A loop tryptophan on the target, exposed and flanked by helices, was the most distinctive feature of the site studied here. The target was an HD domain-containing protein from Thermotogota; the binder was a nanobody, a single antibody domain that reaches its target through three loops, CDR1, CDR2 and CDR3. Every structure, gain, loss and null result below was computed; none was measured.

Target sequence: MAYATLVKELRRLAKLNVTDERAAHIAGSEDYAYRLCAKHRLPFDPVLIGVLAHDLFRDWPVERLRSVAKRSGMDANPYLERAPILYHGIIAGLFLERWRGELRSRPEIVEAVTHHSTGYPFRSYIGKILFIADSLEETRDYPGVWELRQIADSDYEKGYIAVLEHKIAYFLEKKYLLLPETVAAWNAAVTGEVWKV
Starting binder sequence: QVQLQESGGGLVQAGGSLRLSCAASGSIGEILWMGWYRQAPGKEREQVAGINSVGSTDYADSVKGRFTISRDNDTVYLQMNSLKPEDTAVYYCAADILYIDGGFGIKEYWGQGTQVTVSS

Predicted complex (target, then binder):
Amino acid sequence: MAYATLVKELRRLAKLNVTDERAAHIAGSEDYAYRLCAKHRLPFDPVLIGVLAHDLFRDWPVERLRSVAKRSGMDANPYLERAPILYHGIIAGLFLERWRGELRSRPEIVEAVTHHSTGYPFRSYIGKILFIADSLEETRDYPGVWELRQIADSDYEKGYIAVLEHKIAYFLEKKYLLLPETVAAWNAAVTGEVWKV
Amino acid sequence: QVQLQESGGGLVQAGGSLRLSCAASGSIGEILWMGWYRQAPGKEREQVAGINSVGSTDYADSVKGRFTISRDNDTVYLQMNSLKPEDTAVYYCAADILYIDGGFGIKEYWGQGTQVTVSS
Repeated sequence: MAYATLVKELRRLAKLNVTDERAAHIAGSEDYAYRLCAKHRLPFDPVLIGVLAHDLFRDWPVERLRSVAKRSGMDANPYLERAPILYHGIIAGLFLERWRGELRSRPEIVEAVTHHSTGYPFRSYIGKILFIADSLEETRDYPGVWELRQIADSDYEKGYIAVLEHKIAYFLEKKYLLLPETVAAWNAAVTGEVWKV
Repeated sequence: QVQLQESGGGLVQAGGSLRLSCAASGSIGEILWMGWYRQAPGKEREQVAGINSVGSTDYADSVKGRFTISRDNDTVYLQMNSLKPEDTAVYYCAADILYIDGGFGIKEYWGQGTQVTVSS
């Protein structure tokens, strides 16, 4: 297995930072991502790194996440002040980028983790699979999840679009902040073109 | 540099209670985990209890139901009830600390140890 040492370290790190409920979600995401990669004949190991890392800091209080972001040299972001939960993905991405040298040549894994909550105009299957698995893994029980799983199991690209649409519809219904990268992800998905954010 | 300072050890009769504490001081990063190990003469050091960065706890089977770990900021506590002579050991505080400056390093720290003696 590629990345065997990194995977062992990420599993240990998850135990140090997550609740039991978070650990169950991460395990469900791993299982779903594995099955999806197998079904579509996609390499799993890069996705596994993203799965293990994406929620490492999800259970930290917002003030701790904000403090770490500042000490890491992160630029001010007015959207994060309105949606502070998004710090967890961004910090996990920074952690992956800086912690291990072997990911220096794999920015698509860092990108997948950084934007796993909101979508992004991902150029790689890695971010799309992580986004799907995070949203559709076995512990999820929201209305419509079964139909989304059927779509993603059939065609992961269509599944990504369907999950993204579902999230955007929810944000619009609740009048939640819609990030520029989420809009860019949608526009890229429906046009087939790469959009910069 | 981080220092871990234990206190609260001592001599107690079987069935009694002790409360250990361990304060971290110095250049403290993000504490991922703090906990207690113990080592009796002639035996290997064993983990007794730990608490992670989000409050999840873990205990050795031999102390479940009798010991309780808790944490307040940079200090960890071990409440030890219903003590037995078998609990006699040097108790060591330990911590895993994440430093984000310069590359997200994780370092392990140990205290000097505090003696707990349980008389029969």

Numbering is sequential along each chain. The tryptophan is W60 of the target. Around it lay a helix carrying R12, L13 and L16, the loop residues V18 and T19, a second helix with R64, V68 and R71, and a further patch formed by L94, F95, R98 and W99. Each mutant was built on the best-ranked design so far, called the current lead, which at first was the starting binder.

The first mutant combined two CDR3 changes, D101→Y and F104→L. Under D101→Y and F104→L, the predicted affinity of the binder moved downward, and the starting design remained the current lead. Binder D101 had only grazed target R71, whereas Y101 packed against R71, S72 and R98. F104 had covered L94, F95, R98 and W99, and L104 held none of them steadily. The loss of an aromatic contact surface probably outweighed the tyrosine's gains, though the two changes were not separated.

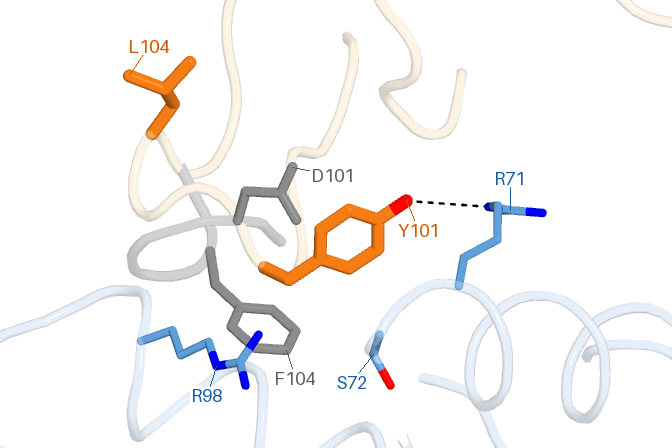
Close-up of D101→Y and F104→L near target residues R71, S72 and R98, with the old side chains gray, the new ones orange and the target's residues blue. In every panel, a dashed line is a polar contact in that particular model; the description keeps to bonds found in a majority of the models.

The next mutant paired W33→F in CDR1 with F104→L in CDR3. With both in place, the binder was predicted to underperform the current lead by a wide margin, and neither change was kept. W33 had packed on target L16, and F104 on the L94, F95, R98 and W99 patch. The model reached no reliable placement for the mutant, so its new contacts cannot be described. Both replacements were smaller than the originals, which may have cost buried surface, but the pair does not show which mattered more.

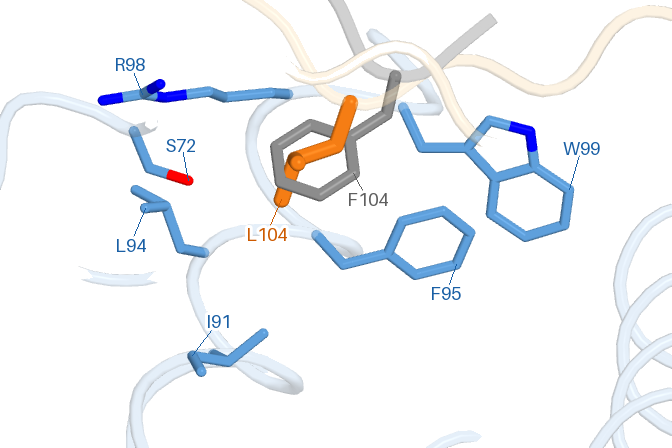
Close-up of F104→L near target residues S72, I91, L94, F95, R98 and W99.

A single CDR1 change followed, E30→R. A binder edited this way was expected to bind the target much less strongly, and the change was dropped. E30 had packed on target V68 and formed a salt bridge with R71. Arginine reversed the charge at that point, and repulsion between R30 and R71 is a likely reason that the computed complex lost its definition.

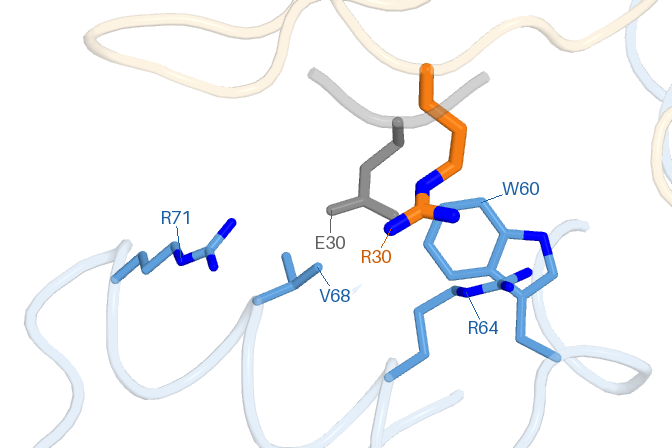
Close-up of E30→R near target residues W60, R64, V68 and R71.

Four changes were then made together: E30→P in CDR1, S53→D and V54→T in CDR2, and G103→D in CDR3. This mutant was a far weaker predicted hit than the current lead, which stayed unchanged. The changes removed the acid facing R71, the serine that hydrogen-bonded with L16, N17 and W60, and the valine packed among N17, V18, T19 and D59; G103 had made only passing contact with R98 and W99. No dependable pose emerged. Loss of the E30 charge pairing probably contributed, but the shares of the four changes remain unknown.

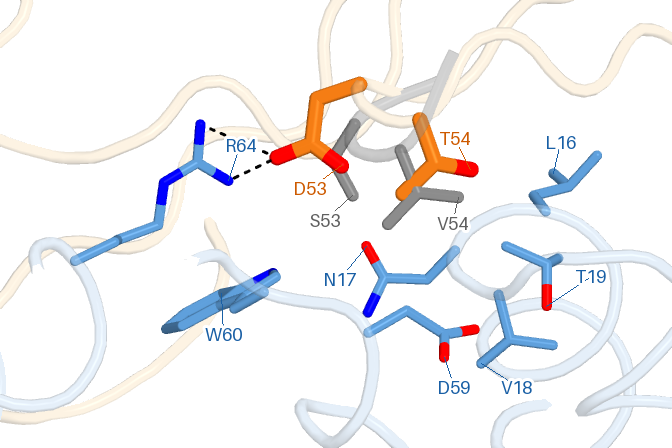
Close-up of S53→D and V54→T near target residues L16, N17, V18, T19, D59, W60 and R64.

Tyrosine was next placed at two positions, W33→Y in CDR1 and V54→Y in CDR2. Introducing the pair sharply lowered the binder's predicted affinity for the target, and the current lead was retained. W33 had rested on L16, while V54 had sat against N17, V18, T19 and D59. The mutant's binding mode was left unresolved. Tyrosine is much bulkier than valine and may have crowded the site at position 54, although W33→Y was not tested apart from it.

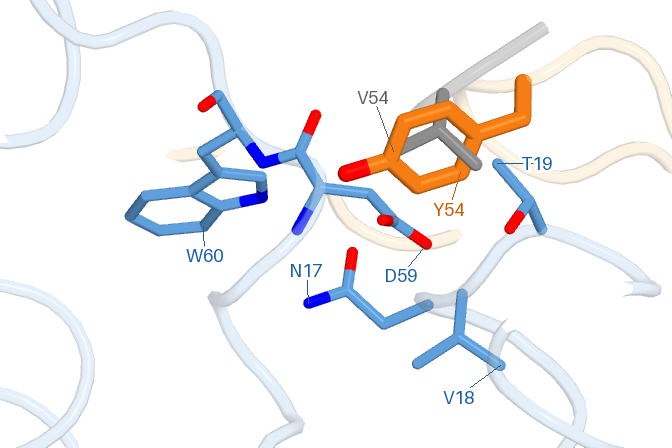
Close-up of V54→Y near target residues N17, V18, T19, D59 and W60.

The following mutant carried E30→M in CDR1 and S53→R in CDR2. It was predicted to bind the target far less tightly than the current lead, and both changes were discarded. Methionine could not replace the E30 salt bridge to R71, and arginine put a long, charged side chain where a small serine had hydrogen-bonded with L16, N17 and W60. Loss of the acid is a plausible factor, but the model gave no firm interface from which to divide the blame.

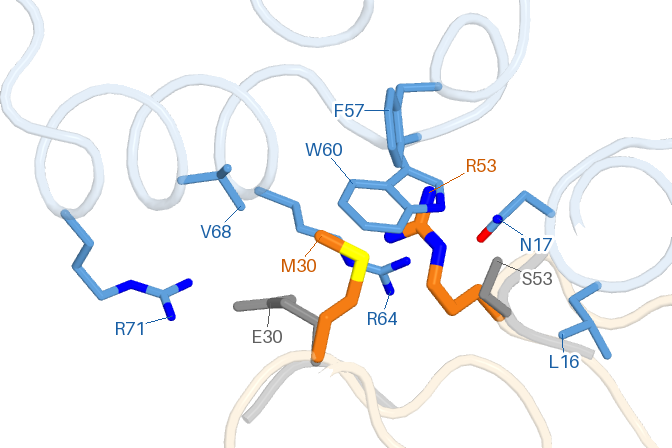
Close-up of E30→M and S53→R, laid onto the earlier design's pose, near target residues L16, N17, F57, W60, R64, V68 and R71.

S56→G in CDR2 and I100→K in CDR3 were introduced together. Under these changes, the modelled affinity moved steeply downward, and the current lead was kept. S56 had only brushed V18, T19 and D20, whereas I100 had packed on V68 and R71. Lysine brought a positive charge towards R71, so repulsion there may explain part of the fall. The contribution of S56→G was not isolated, and the new arrangement was too uncertain to read.

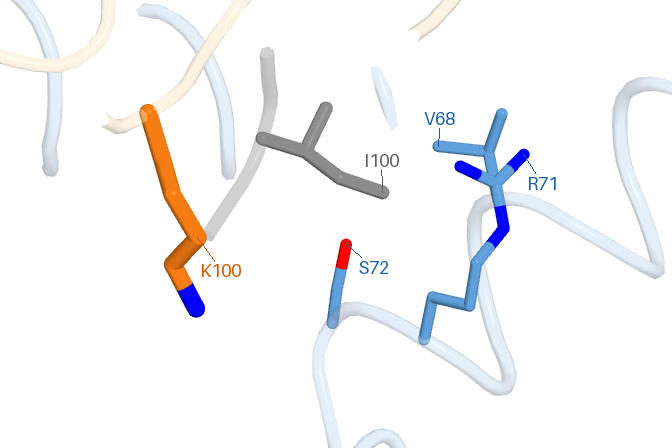
Close-up of I100→K, laid onto the earlier design's pose, near target residues V68, R71 and S72.

S53→L in CDR2 was tested alone. With it in place, the binder was predicted to underperform the current lead, and serine was retained. S53 had hydrogen-bonded with L16 through both its backbone and its side chain, and also with N17 and W60. L53 packed on W60 and R64 instead, and neighbouring V54 lost its contact with N17. Leucine's side chain cannot hydrogen-bond, so the added greasy contact probably did not repay the polar ones lost.

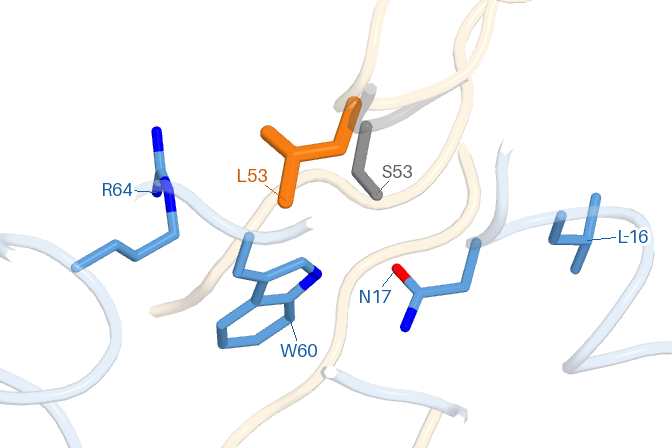
Close-up of S53→L near target residues L16, N17, W60 and R64.

S53→L then returned alongside L32→F in CDR1, S56→A in CDR2 and G103→S in CDR3. A binder with all four changes was expected to bind the target much less strongly, and none was carried forward. L32 had packed on L16 and W60; S56 and G103 had made only slight contacts. The loss of serine's hydrogen bonds at position 53 remained a likely cost, but with no trustworthy pose the further damage cannot be assigned to any of the companion changes.

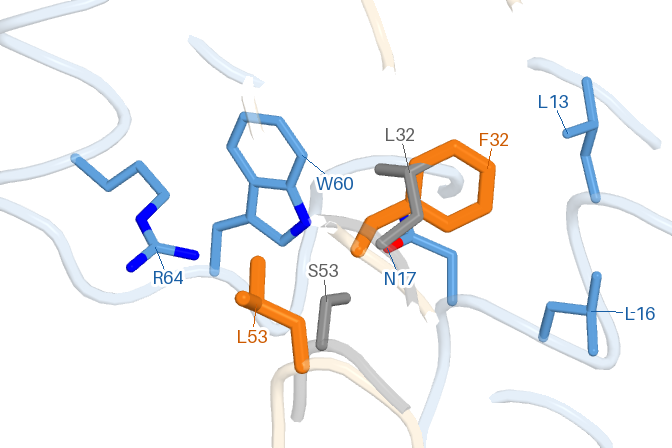
Close-up of L32→F and S53→L near target residues L13, L16, N17, W60 and R64.

L98→M in CDR3 was a single change. This mutant was a stronger predicted hit than the current lead, and it became the new one, with M98 carried forward. L98 had only skimmed W60 and F95, whereas M98 packed on F57 and F95. The backbone of I31 also gained a hydrogen bond to R64. Methionine's longer, flexible and still hydrophobic side chain probably suited this partly aromatic surface better.

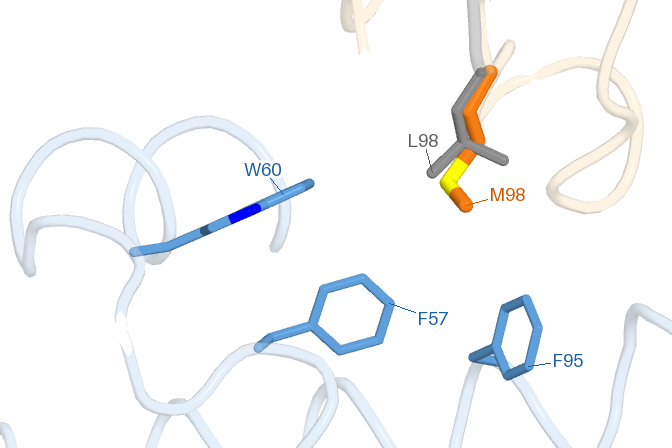
Close-up of L98→M near target residues F57, W60 and F95.

On the M98 background, L32→V in CDR1 was joined by S53→Q in CDR2. Introducing them greatly lowered the binder's predicted affinity for the target, and the M98 design stayed in front. Valine was smaller than the leucine that had packed on L16 and W60. Glutamine kept a polar group but was larger than the serine bonded to L16, N17 and W60. That extra size may have disturbed a close fit, though the model settled on no clear pose and the changes were not separated.

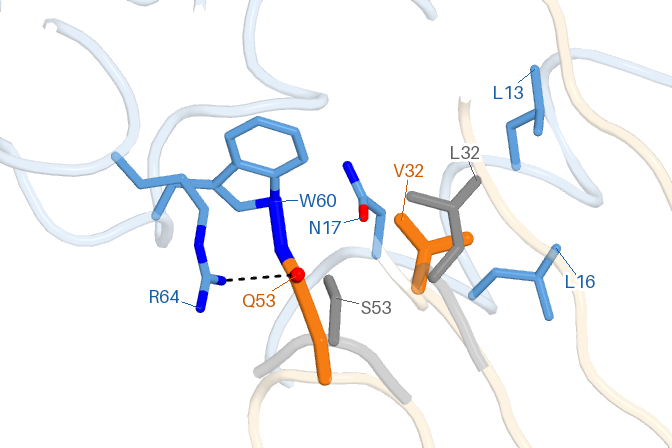
Close-up of L32→V and S53→Q near target residues L13, L16, N17, W60 and R64.

V54→D in CDR2 and G103→S in CDR3 came next. This mutant was predicted to bind the target far less tightly than the current lead, which was unchanged. V54 had packed on N17, V18, T19 and D59, and aspartate placed a negative charge near the target's own D59. Repulsion between the two acids is a reasonable inference. G103 had touched R98 and W99 only lightly, and the effect of serine there could not be judged without a credible complex.

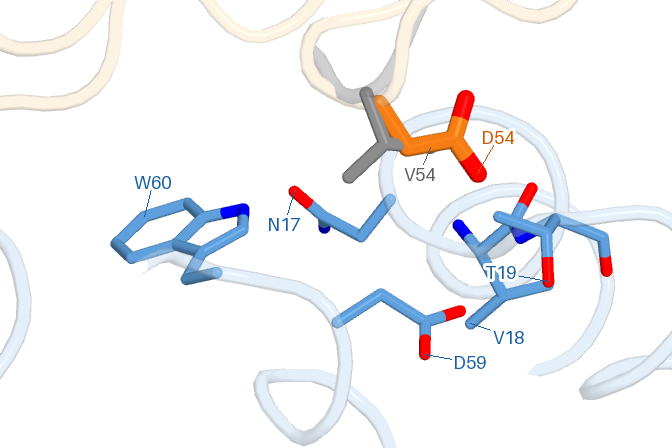
Close-up of V54→D, laid onto the earlier design's pose, near target residues N17, V18, T19, D59 and W60.

Two CDR3 changes, D96→F and I100→S, were then combined. Under them, the predicted affinity of the binder moved upward, and both joined M98 in the current lead. D96 gave up a salt bridge with R12, while F96 packed on L16. I100 had packed on V68, R71 and S72, which S100 merely grazed. Elsewhere, E30 packed on R64, the S53 backbone hydrogen-bonded to R64, and D101 packed on R71, while the I31 backbone bond to R64 was lost. The hydrophobic contact of F96 with L16 may have helped, but the pair cannot be separated.

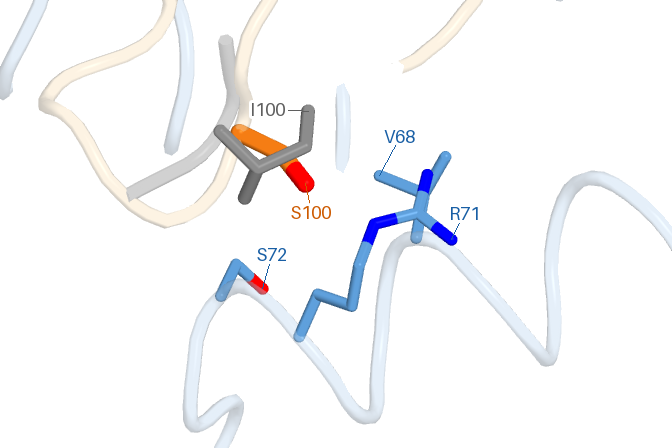
Close-up of I100→S near target residues V68, R71 and S72.

The next mutant held E30→L in CDR1 and S53→D, V54→I and S56→D in CDR2. With these in place, the binder was predicted to underperform the current lead heavily, and all four were rejected. By this stage E30 paired with both R64 and R71 and packed on W60, R64 and V68. Uncharged leucine could not keep those salt bridges, a probable cost. S53 and V54 were also well engaged, S56 only weakly, and the absence of a convincing pose left their separate effects open.

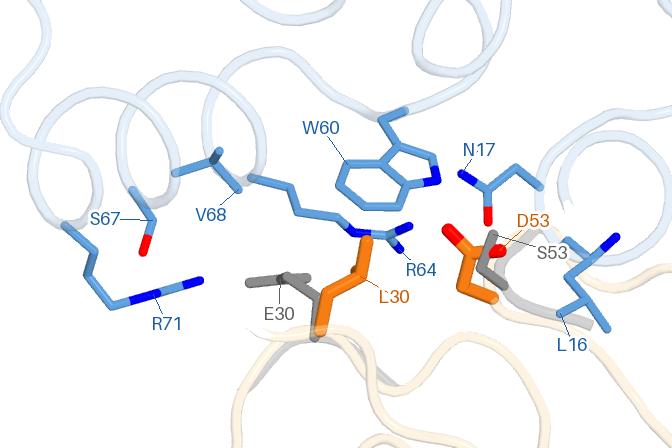
Close-up of E30→L and S53→D, laid onto the earlier design's pose, near target residues L16, N17, W60, R64, S67, V68 and R71.

L32→F in CDR1, S53→L and S56→A in CDR2, and D101→T in CDR3 were made together. A binder so edited was expected to bind the target less strongly, and the current lead held. F32 spread over L13, L16, N17 and W60, but L53 kept only packing on W60 and R64, without serine's hydrogen bonds. A56 still brushed V18 and T19, and T101 lost the firm contact with R71. N52 also lost its bond to the K15 backbone, and V54 its contact with N17. Missing polar contacts probably outweighed the broader packing, though no single change can be held responsible.

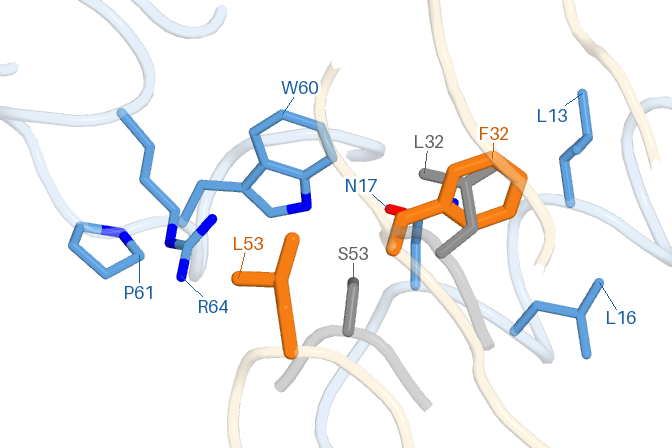
Close-up of L32→F and S53→L near target residues L13, L16, N17, W60, P61 and R64.

S100→G and F104→L, both in CDR3, followed. This mutant was a much weaker predicted hit than the current lead, and neither change was adopted. The G100 backbone gained a hydrogen bond to S72. L104 still packed on L94, F95 and R98 but no longer on V68 or S72, consistent with its smaller, non-aromatic side chain. At a distance, L32 lost L16, and S53 lost both its side-chain bond to the L16 backbone and its packing on W60. These shifts fit a decline, but do not fully account for its size.

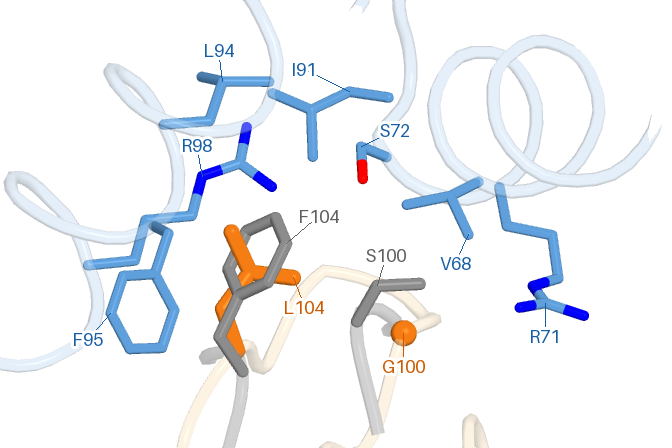
Close-up of S100→G and F104→L near target residues V68, R71, S72, I91, L94, F95 and R98.

Four changes were next combined: W33→Y in CDR1, S56→I in CDR2, and G105→R and E108→D in CDR3. Introducing them raised the binder's predicted affinity for the target, and all four were carried forward. Y33 kept the packing on L16, I56 packed on T19 where S56 had only brushed past, and R105 made no steady contact. D108 formed a salt bridge with R12, which E108 had scarcely met. I106 also gained F95 and W99, while D101 lost R71. The new charge pairing and the packing by I56 may both have helped, but the group was not dissected.

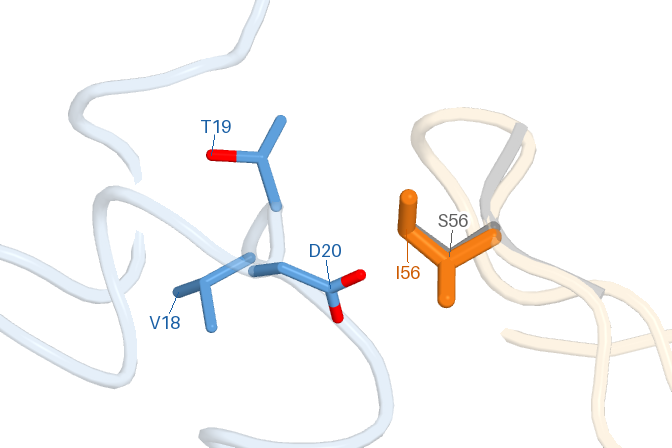
Close-up of S56→I near target residues V18, T19 and D20.

This mutant was the best design overall, predicted to be far better than the starting binder. It differed from the start by W33→Y, S56→I, D96→F, L98→M, I100→S, G105→R and E108→D.

Final binder sequence: QVQLQESGGGLVQAGGSLRLSCAASGSIGEILYMGWYRQAPGKEREQVAGINSVGITDYADSVKGRFTISRDNDTVYLQMNSLKPEDTAVYYCAAFIMYSDGGFRIKDYWGQGTQVTVSS

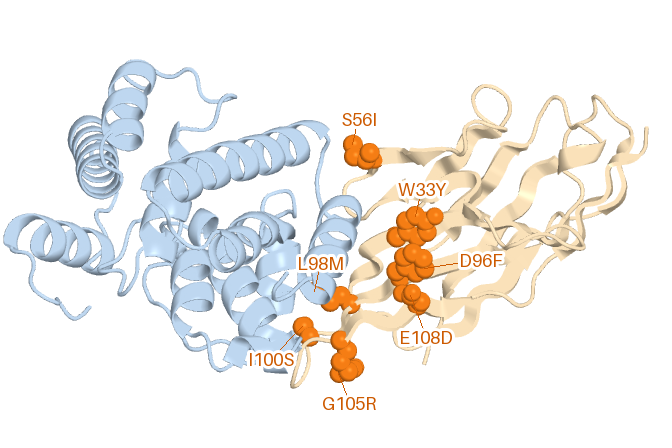
The whole final complex, with the target pale blue, the binder pale orange and the side chains that differ from the start shown as orange spheres.

Taken together, the predictions favored an acid at binder position 30, facing R64 and R71. Arginine failed there alone, and proline, methionine and leucine failed in combinations. At position 53 they favored a small serine able to hydrogen-bond around L16 and W60: leucine alone was worse, and every mutant with aspartate, arginine or glutamine there also declined. Valine at 54 was the safest choice beside V18, T19 and D59, since mutants with threonine, tyrosine, aspartate or isoleucine all fell, though none of these was tested alone.

In CDR3, the predictions favored a broad aromatic residue at 104 against L94, F95, R98 and W99; leucine accompanied a decline in all three of its mutants, always with another change. Methionine at 98 was the clearest single gain, offering flexible hydrophobic contact with F57 and F95. Phenylalanine at 96 and serine at 100 were supported only as a pair, and lysine at 100, close to R71, was best avoided.

The support was looser elsewhere. Leucine at 32 remained the prudent choice, as its replacements were always tested alongside changes at 53. Tyrosine at 33 was acceptable in the final design, isoleucine at 56 added contact with T19, and aspartate at 108 paired with R12, but these arrived together. Overall, the predictions favored acids opposite the target's arginines, a small polar side chain near L16 and W60, and hydrophobic or aromatic groups over F57, F95 and W99. They advised against positive charge near R71 and against giving up the hydrogen bonds of S53 for added bulk.